Q: The target is a DUF4089 domain-containing protein from Azospirillum, possibly just one domain of it.

Target sequence: MPIRYDADLARFEAACTVEDALPLAEWLEATAVPRVDLSACTELHTALLQLLMAARPVVAAGPEDAFLGRVIPLPPTGP

Starting nanobody, numbered sequentially along the chain: QVQLVESGGGLVQVGGSLRLSCVVSGSISSTNIMGWYRQAPGKRREMVADIFSSGFTNYAGSVKGRFTISRDNAKKTSYLQMNNVKPEDTGVYYCRLRQRETYWGQGTQVTVSS

Here is the predicted structure of the unmutated complex.
């Protein structure tokens, strides 16, 4: 439930735990241009953060949580 | 070249069961995701279930507990077991393979009748 996969978009919802790491890694490998929506993410296990930092998917929406916003590298918005 | 062929669609009574199969021909990567999507007339195609090469499964809420996705990697086949079907399950069911590229089957019609 915490990560919902829909084609090239993964939606991170609520607390995302270490149990999500293997499917996220597989999805990132199987998806040519992966996109992530972190807006509803409230907790992100370090293993998942490491996967995101390594894969550098397109961030369709950043986290609304202030701490997560500081630790997750986000692409610049706008010019 | 990769091709996906669905089978098993047809008419099924409310509360009944139906099993769909999708056979992949051609090269399949060790890391891949097989899935089933459906589309009712006038509606967008929606995810039904995914199964990852590791066996991890992901279901739409509307089918959880009633449908089961499985795969046989040796046969390059995914299966969708549809139990306790409802009228809202009517639609064209498409299998999908994702392994960097995305491949779709031709679709198979499932019609749930009372």
């Amino acid at each position: 439930m915490p990560i919902r996969y829909d084609a090239d978009l993964a939606r991170f919802e609520a607390a995302c735990t270490v149990e999500d790491a293997l499917p996220l890694a597989e999805w990132l490998e199987a998806t040519a241009v992966p996109r992530v929506d972190l807006s509803a993410c409230t907790e992100l296990h370090t293993a998942l953060l490491q996967l995101l930092m390594a894969a550098r998917p397109v961030v369709a929406a950043g986290p609304e949580d202030a701490f997560l916003g500081r630790v997750i590298p986000l692409p610049p918005t706008g010019p | 070249q990769v091709q996906l062929v669905e089978s098993g669609g047809g008419l099924v009574q409310v509360g009944g069961s139906l099993r769909l199969s999708c056979v992949v021909s051609g090269s399949i990567s060790s890391t891949n995701i097989m899935g089933w999507y459906r589309q009712a007339p006038g509606k967008r195609r929606e995810m039904v279930a995914d199964i990852f090469s590791s066996g991890f499964t992901n279901y739409a809420g509307s089918v959880k507990g009633r449908f089961t996705i499985s795969r046989d990697n040796a046969k390059k086949t995914s299966y969708l077991q549809m139990n306790n079907v409802k009228p809202e399950d009517t639609g064209v069911y498409y299998c999908r393979l994702r392994q960097r590229e995305t491949y779709w089957g031709q679709g198979t019609q499932v019609t749930v009748s009372s």

A: All the structures and effects on binding discussed here are computed, not measured in a laboratory.

Q: Is the F52V mutant worse at binding than the starting design, our reference?

A: Yes, it is predicted to be far worse. Phe52, in the binder's CDR2, rests against the target's Tyr5, Pro23, Glu26 and Trp27. With valine, no reliable complex emerges, probably because it is too short to cover that largely ring-lined patch.

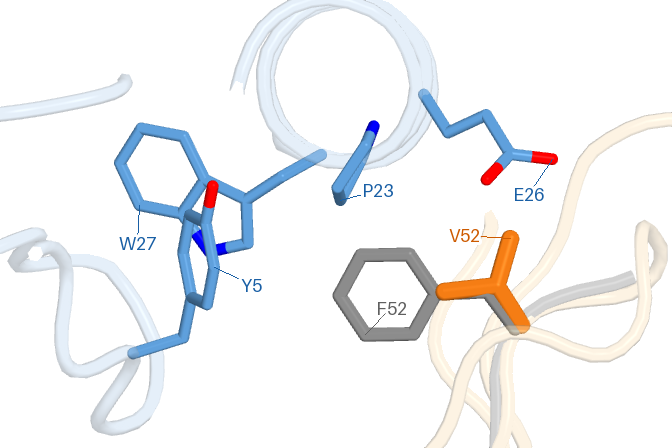
F52V laid onto the reference pose, with the old side chain gray, the new one orange, and target Tyr5, Pro23, Glu26 and Trp27 blue. Each close-up shows one of several predicted models, with close polar atoms joined by dashes; only those that persist from model to model count as bonds in the text.

Q: Is the F56V mutant a stronger binder?

A: No, it is a much weaker one in the prediction. Phe56, also in CDR2, lies against target Tyr5 and Pro23. Valine leaves the binding position uncertain, suggesting that greasiness alone cannot replace a flat ring.

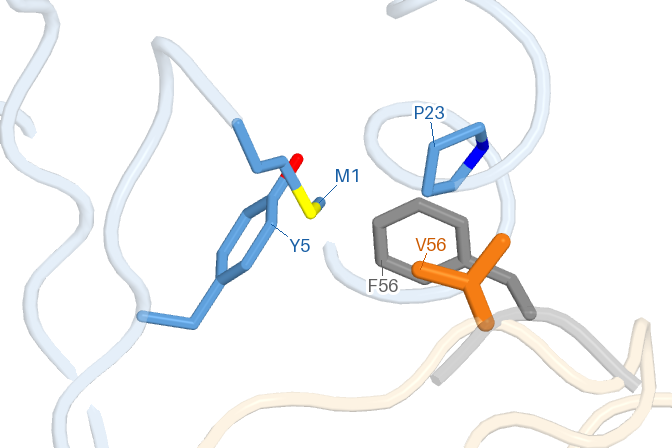
F56V with target Met1, Tyr5 and Pro23.

Q: What does R100Y do to affinity?

A: Nothing meaningful; predicted affinity holds steady, and the reference stays. Arg100 in CDR3 hydrogen-bonds to the backbone of target Glu29, and its own backbone bonds to that of target Ala30. Tyrosine keeps the Ala30 bond and trades the other for packing on target Ala32, apparently an even exchange.

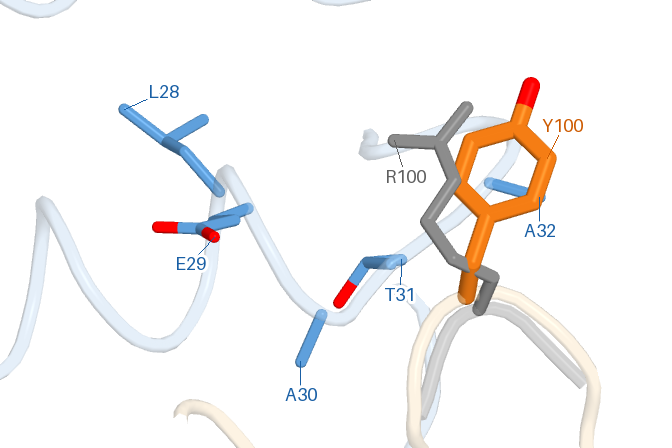
R100Y beside target residues Leu28 through Ala32.

Q: Is T31I favourable or unfavourable for binding?

A: Strongly unfavourable, by the prediction. The binder's Thr31, in CDR1, sits against Glu26 and Glu29 on a target helix and hydrogen-bonds to Glu29. Isoleucine yields no dependable pose; a bulkier side chain with no hydroxyl may suit those acidic neighbours poorly.

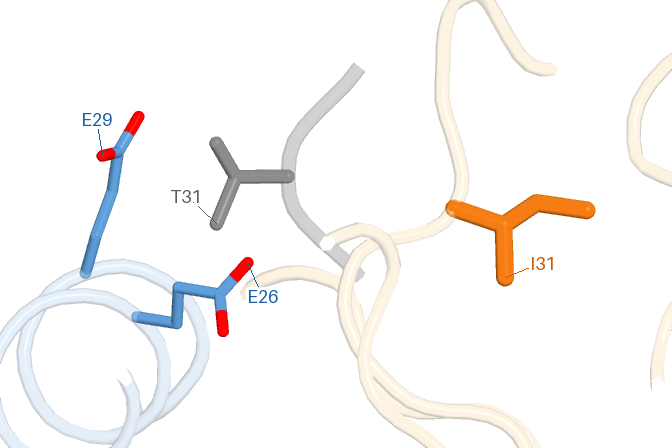
T31I laid onto the reference pose, with target Glu26 and Glu29.

Q: Should the D50N mutant bind worse than the reference?

A: Yes, it is expected to bind far worse, with no settled pose. Asp50 in CDR2 only grazes target Tyr5, so the contacts don't explain this. The swap preserves shape but removes a negative charge, which might matter within the nanobody itself.

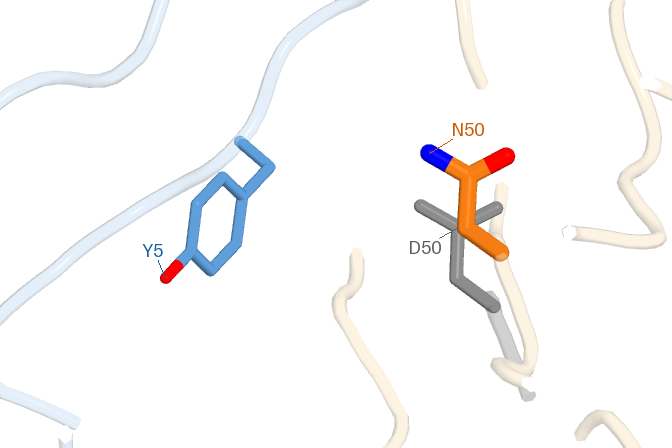
D50N near target Tyr5.

Q: Is N58Y worse at binding the target?

A: Yes, far worse in the prediction. Asn58 in CDR2 just brushes target Tyr5, and the mutant cannot be placed with confidence. There may be too little room for a ring beside that target strand.

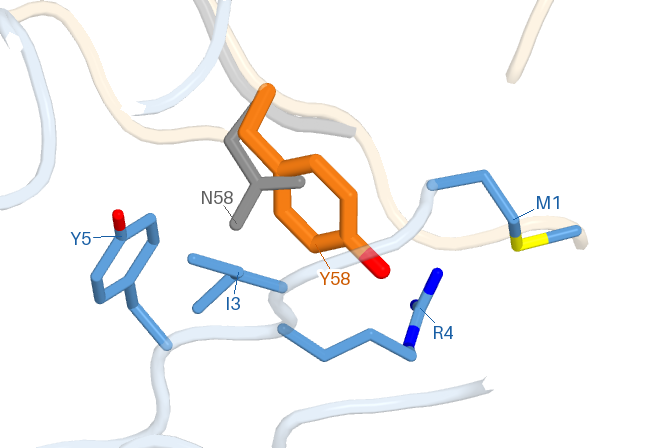
N58Y laid onto the reference pose, with target Met1, Ile3, Arg4 and Tyr5.

Q: Does T31Y make a stronger binder?

A: No, it is predicted to be weaker. Tyrosine still lies against target Glu26 and Glu29 but lacks threonine's hydrogen bond to Glu29. Binder Ser54 gains contact with target Leu22, hinting that the larger residue shifts the fit.

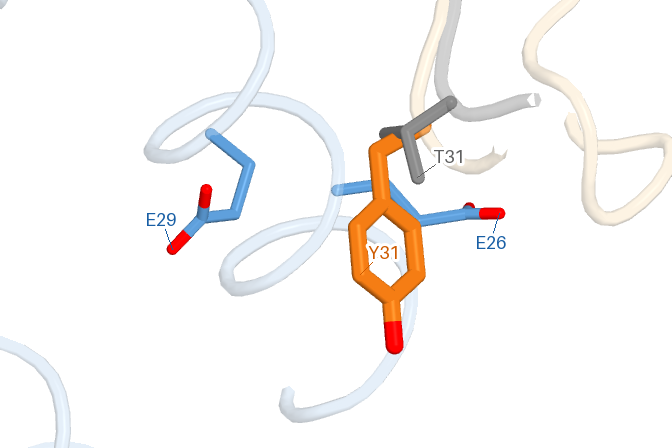
T31Y with target Glu26 and Glu29.

Q: How does R100T affect affinity?

A: It lowers the computed affinity. Threonine loses arginine's bonds to target Glu29 and Ala30 and makes no lasting contact, while binder Arg98 stops packing on the target's Thr31. Since tyrosine is tolerated, reach seems to matter more here than charge.

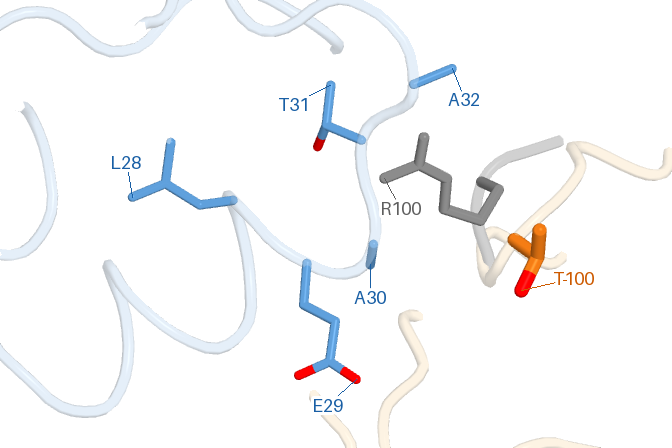
R100T beside target residues Leu28 through Ala32.

Q: Is F56Y favourable or unfavourable?

A: Neither; it looks neutral in the prediction, so Phe56 stays. Tyrosine keeps the packing on target Tyr5 and Pro23 and also reaches target Met1. The shared ring probably does the work.

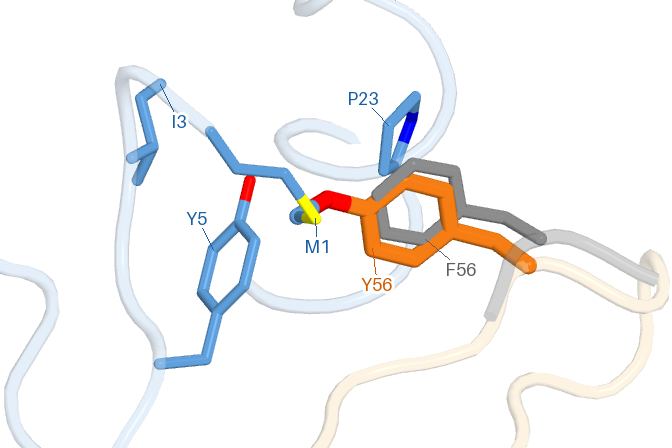
F56Y with target Met1, Ile3, Tyr5 and Pro23.

Q: Should we expect R98K to bind worse than the reference?

A: No, it is expected to bind better, and it becomes the new reference. Arg98 in CDR3 hydrogen-bonds to the target's Ala7 backbone and Thr31, and packs on its Ala7, Ala30 and Thr31. Lysine keeps those bonds and the Thr31 packing, gives up the alanine packing, and adds a salt bridge to target Asp8. Its compact charged tip may be better placed to meet that acidic loop residue.

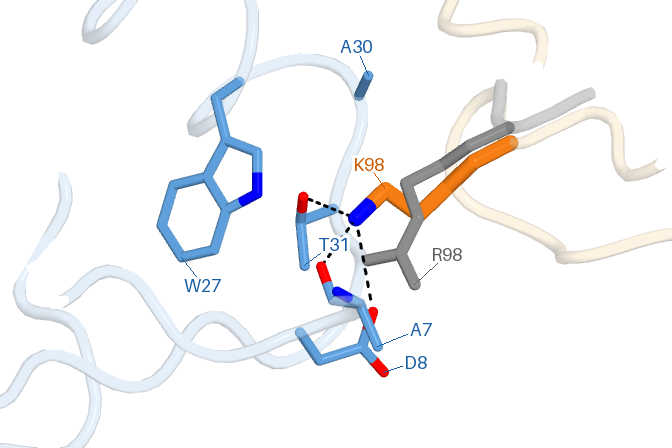
R98K among target Ala7, Asp8, Trp27, Ala30 and Thr31.

Q: Is T31A worse at binding than this new reference?

A: Yes, it is modelled as worse. Alanine still touches target Glu29 but loses the hydrogen bond to it and the packing on target Glu26. It is probably too small to fill threonine's place.

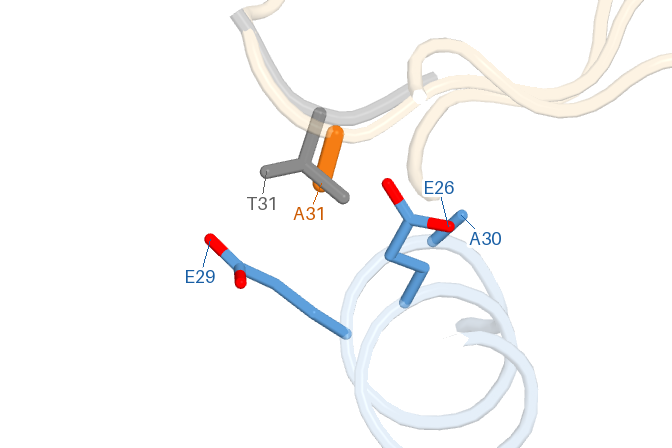
T31A with target Glu26, Glu29 and Ala30.

Q: Is the S53T mutant a stronger binder?

A: No, it is predicted to bind about as well, and the swap is not kept. In this reference, Ser53 in CDR2 makes only glancing contact with target Glu26, as does threonine. The extra methyl seems neither to help nor to obstruct.

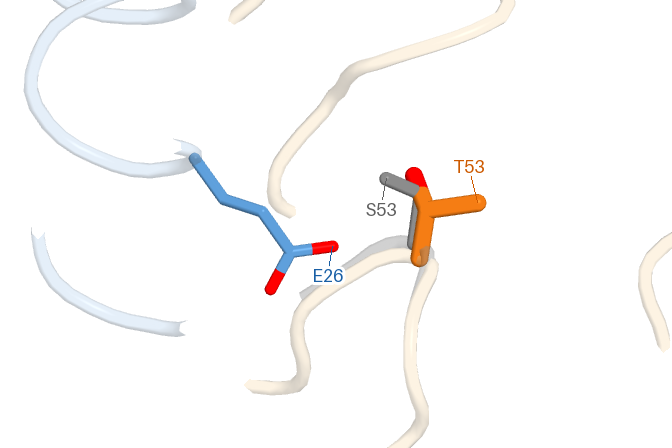
S53T near target Glu26.

Q: What does F56W do to affinity?

A: It lowers it, according to the prediction. Tryptophan keeps phenylalanine's contacts with target Tyr5 and Pro23 and adds Met1, just as tyrosine does. The contacts therefore don't explain the drop, though the wider double ring may fit less comfortably.

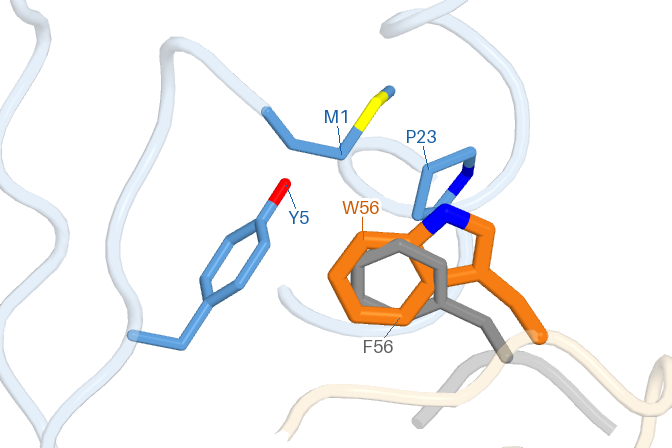
F56W with target Met1, Tyr5 and Pro23.

Q: Is F56S favourable or unfavourable for binding?

A: It is computed to be very unfavourable, and no trustworthy complex forms. Small, polar serine has little surface to offer target Tyr5 and Pro23, where phenylalanine packs. As with valine, the missing ring is the likely cause.

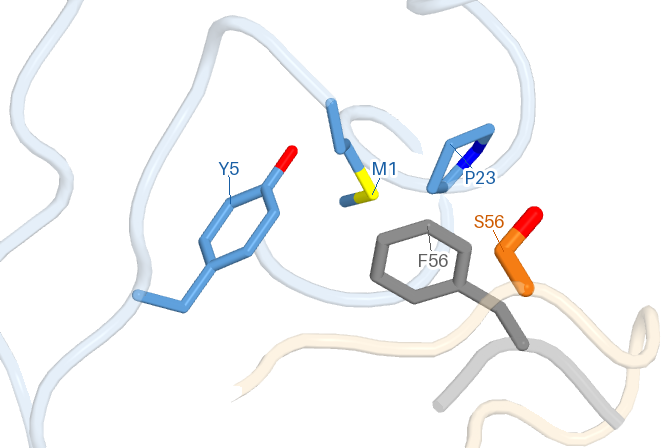
F56S with target Met1, Tyr5 and Pro23.

Q: Should T31R bind worse than the reference?

A: Yes, worse binding is predicted. Arginine keeps the packing on target Glu26 and Glu29 and replaces threonine's hydrogen bond with a salt bridge to Glu29. That charge pairing apparently cannot offset having a long, flexible side chain here. With isoleucine, tyrosine and alanine also falling short, threonine's size and shape may matter most.

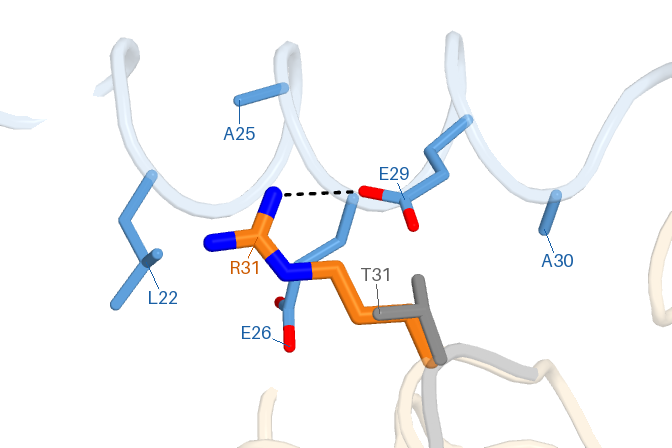
T31R with target Leu22, Ala25, Glu26, Glu29 and Ala30.

Q: Is the D50W mutant worse at binding?

A: Yes, far worse by prediction, with no convincing pose. Tryptophan might crowd target Tyr5, which aspartate hardly meets, but bulk cannot account for asparagine faring so badly too. Both swaps remove the carboxylate, so that group may be what counts.

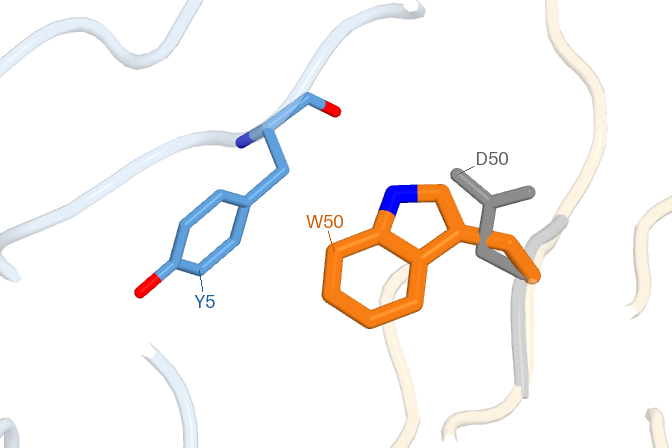
D50W laid onto the reference pose, with target Tyr5.

Q: Is N32G a stronger binder?

A: No, it is modelled as weaker. Asn32 in CDR1 skims target Ala30, whereas glycine has no stable contact. Hydrogen bonds also vanish from binder Thr31 to target Glu29 and from framework Tyr37 to the target's Ala7 backbone, while binder Ser54 gains packing on target Leu22. Glycine may loosen the loop.

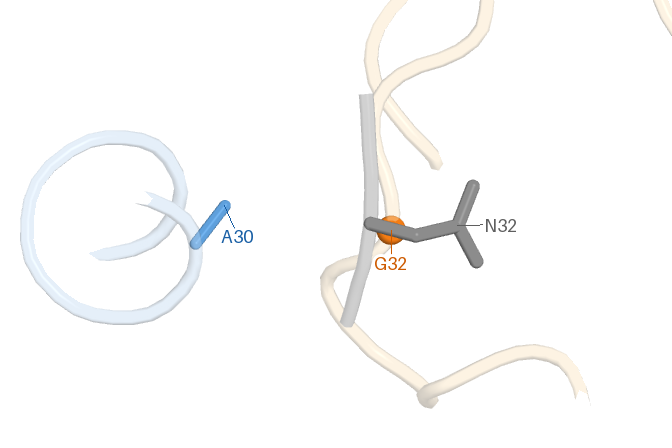
N32G near target Ala30.

Q: What does T102S do to affinity?

A: It raises the predicted affinity, and this mutant becomes the reference. Neither threonine nor serine at this CDR3 position stays in contact with the target. The same Thr31 and Tyr37 hydrogen bonds disappear as with N32G, so neither bond looks essential. The contacts don't explain the gain; a change in loop shape is one possibility.

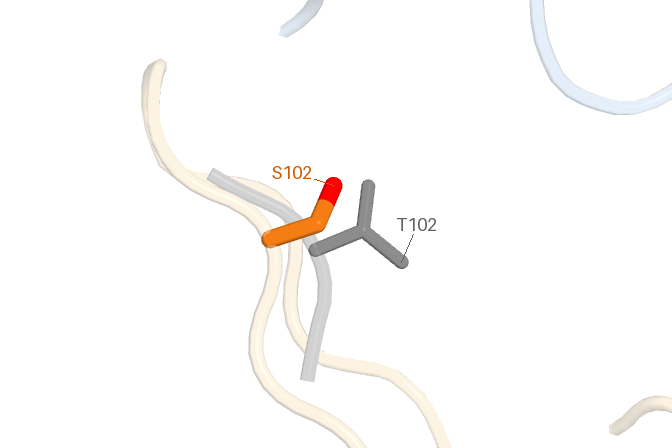
T102S, with no target residue close enough to be drawn.

Q: Which design is best overall?

A: R98K+T102S, which has a confidently modelled interface and is predicted to bind far better than the start.

Final sequence: QVQLVESGGGLVQVGGSLRLSCVVSGSISSTNIMGWYRQAPGKRREMVADIFSSGFTNYAGSVKGRFTISRDNAKKTSYLQMNNVKPEDTGVYYCRLKQRESYWGQGTQVTVSS

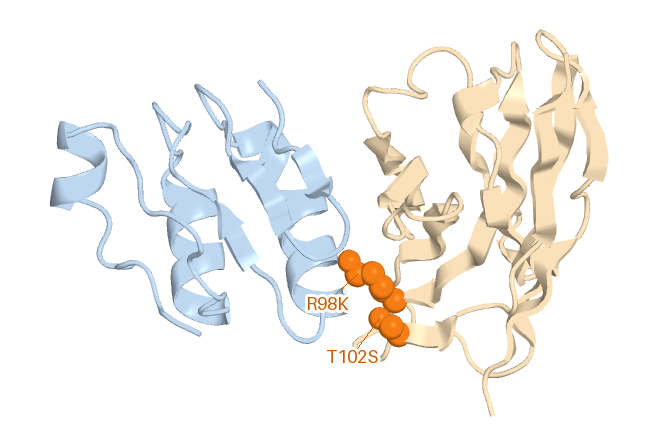
The final complex, with the target pale blue, the binder pale orange, and the side chains changed from the start as orange spheres.

Q: What does this target want from a binder?

A: The predictions favour aromatic rings over the target's Tyr5 and Pro23: phenylalanine at binder position 52, and phenylalanine or tyrosine at 56. Binder Ile33 adds packing on target Trp27 and Ala30, while the small, polar Ser53 and Ser54 hydrogen-bond to target Glu26.

In CDR3 they favour lysine at 98, which joins Arg96 in pairing with target Asp8. Position 100 suits a long side chain, arginine or tyrosine, with its backbone bonded to target Ala30, and serine is preferred at 102.

They also favour keeping binder Thr31 against the target's glutamates, along with Asn32, Asp50 and Asn58, the last of which bonds to the target's Tyr5 backbone in the final design. They argue against shrinking either phenylalanine, putting tryptophan at 56, or treating a lightly contacting residue as free to change. An added contact, even a salt bridge, does not by itself mean better predicted binding.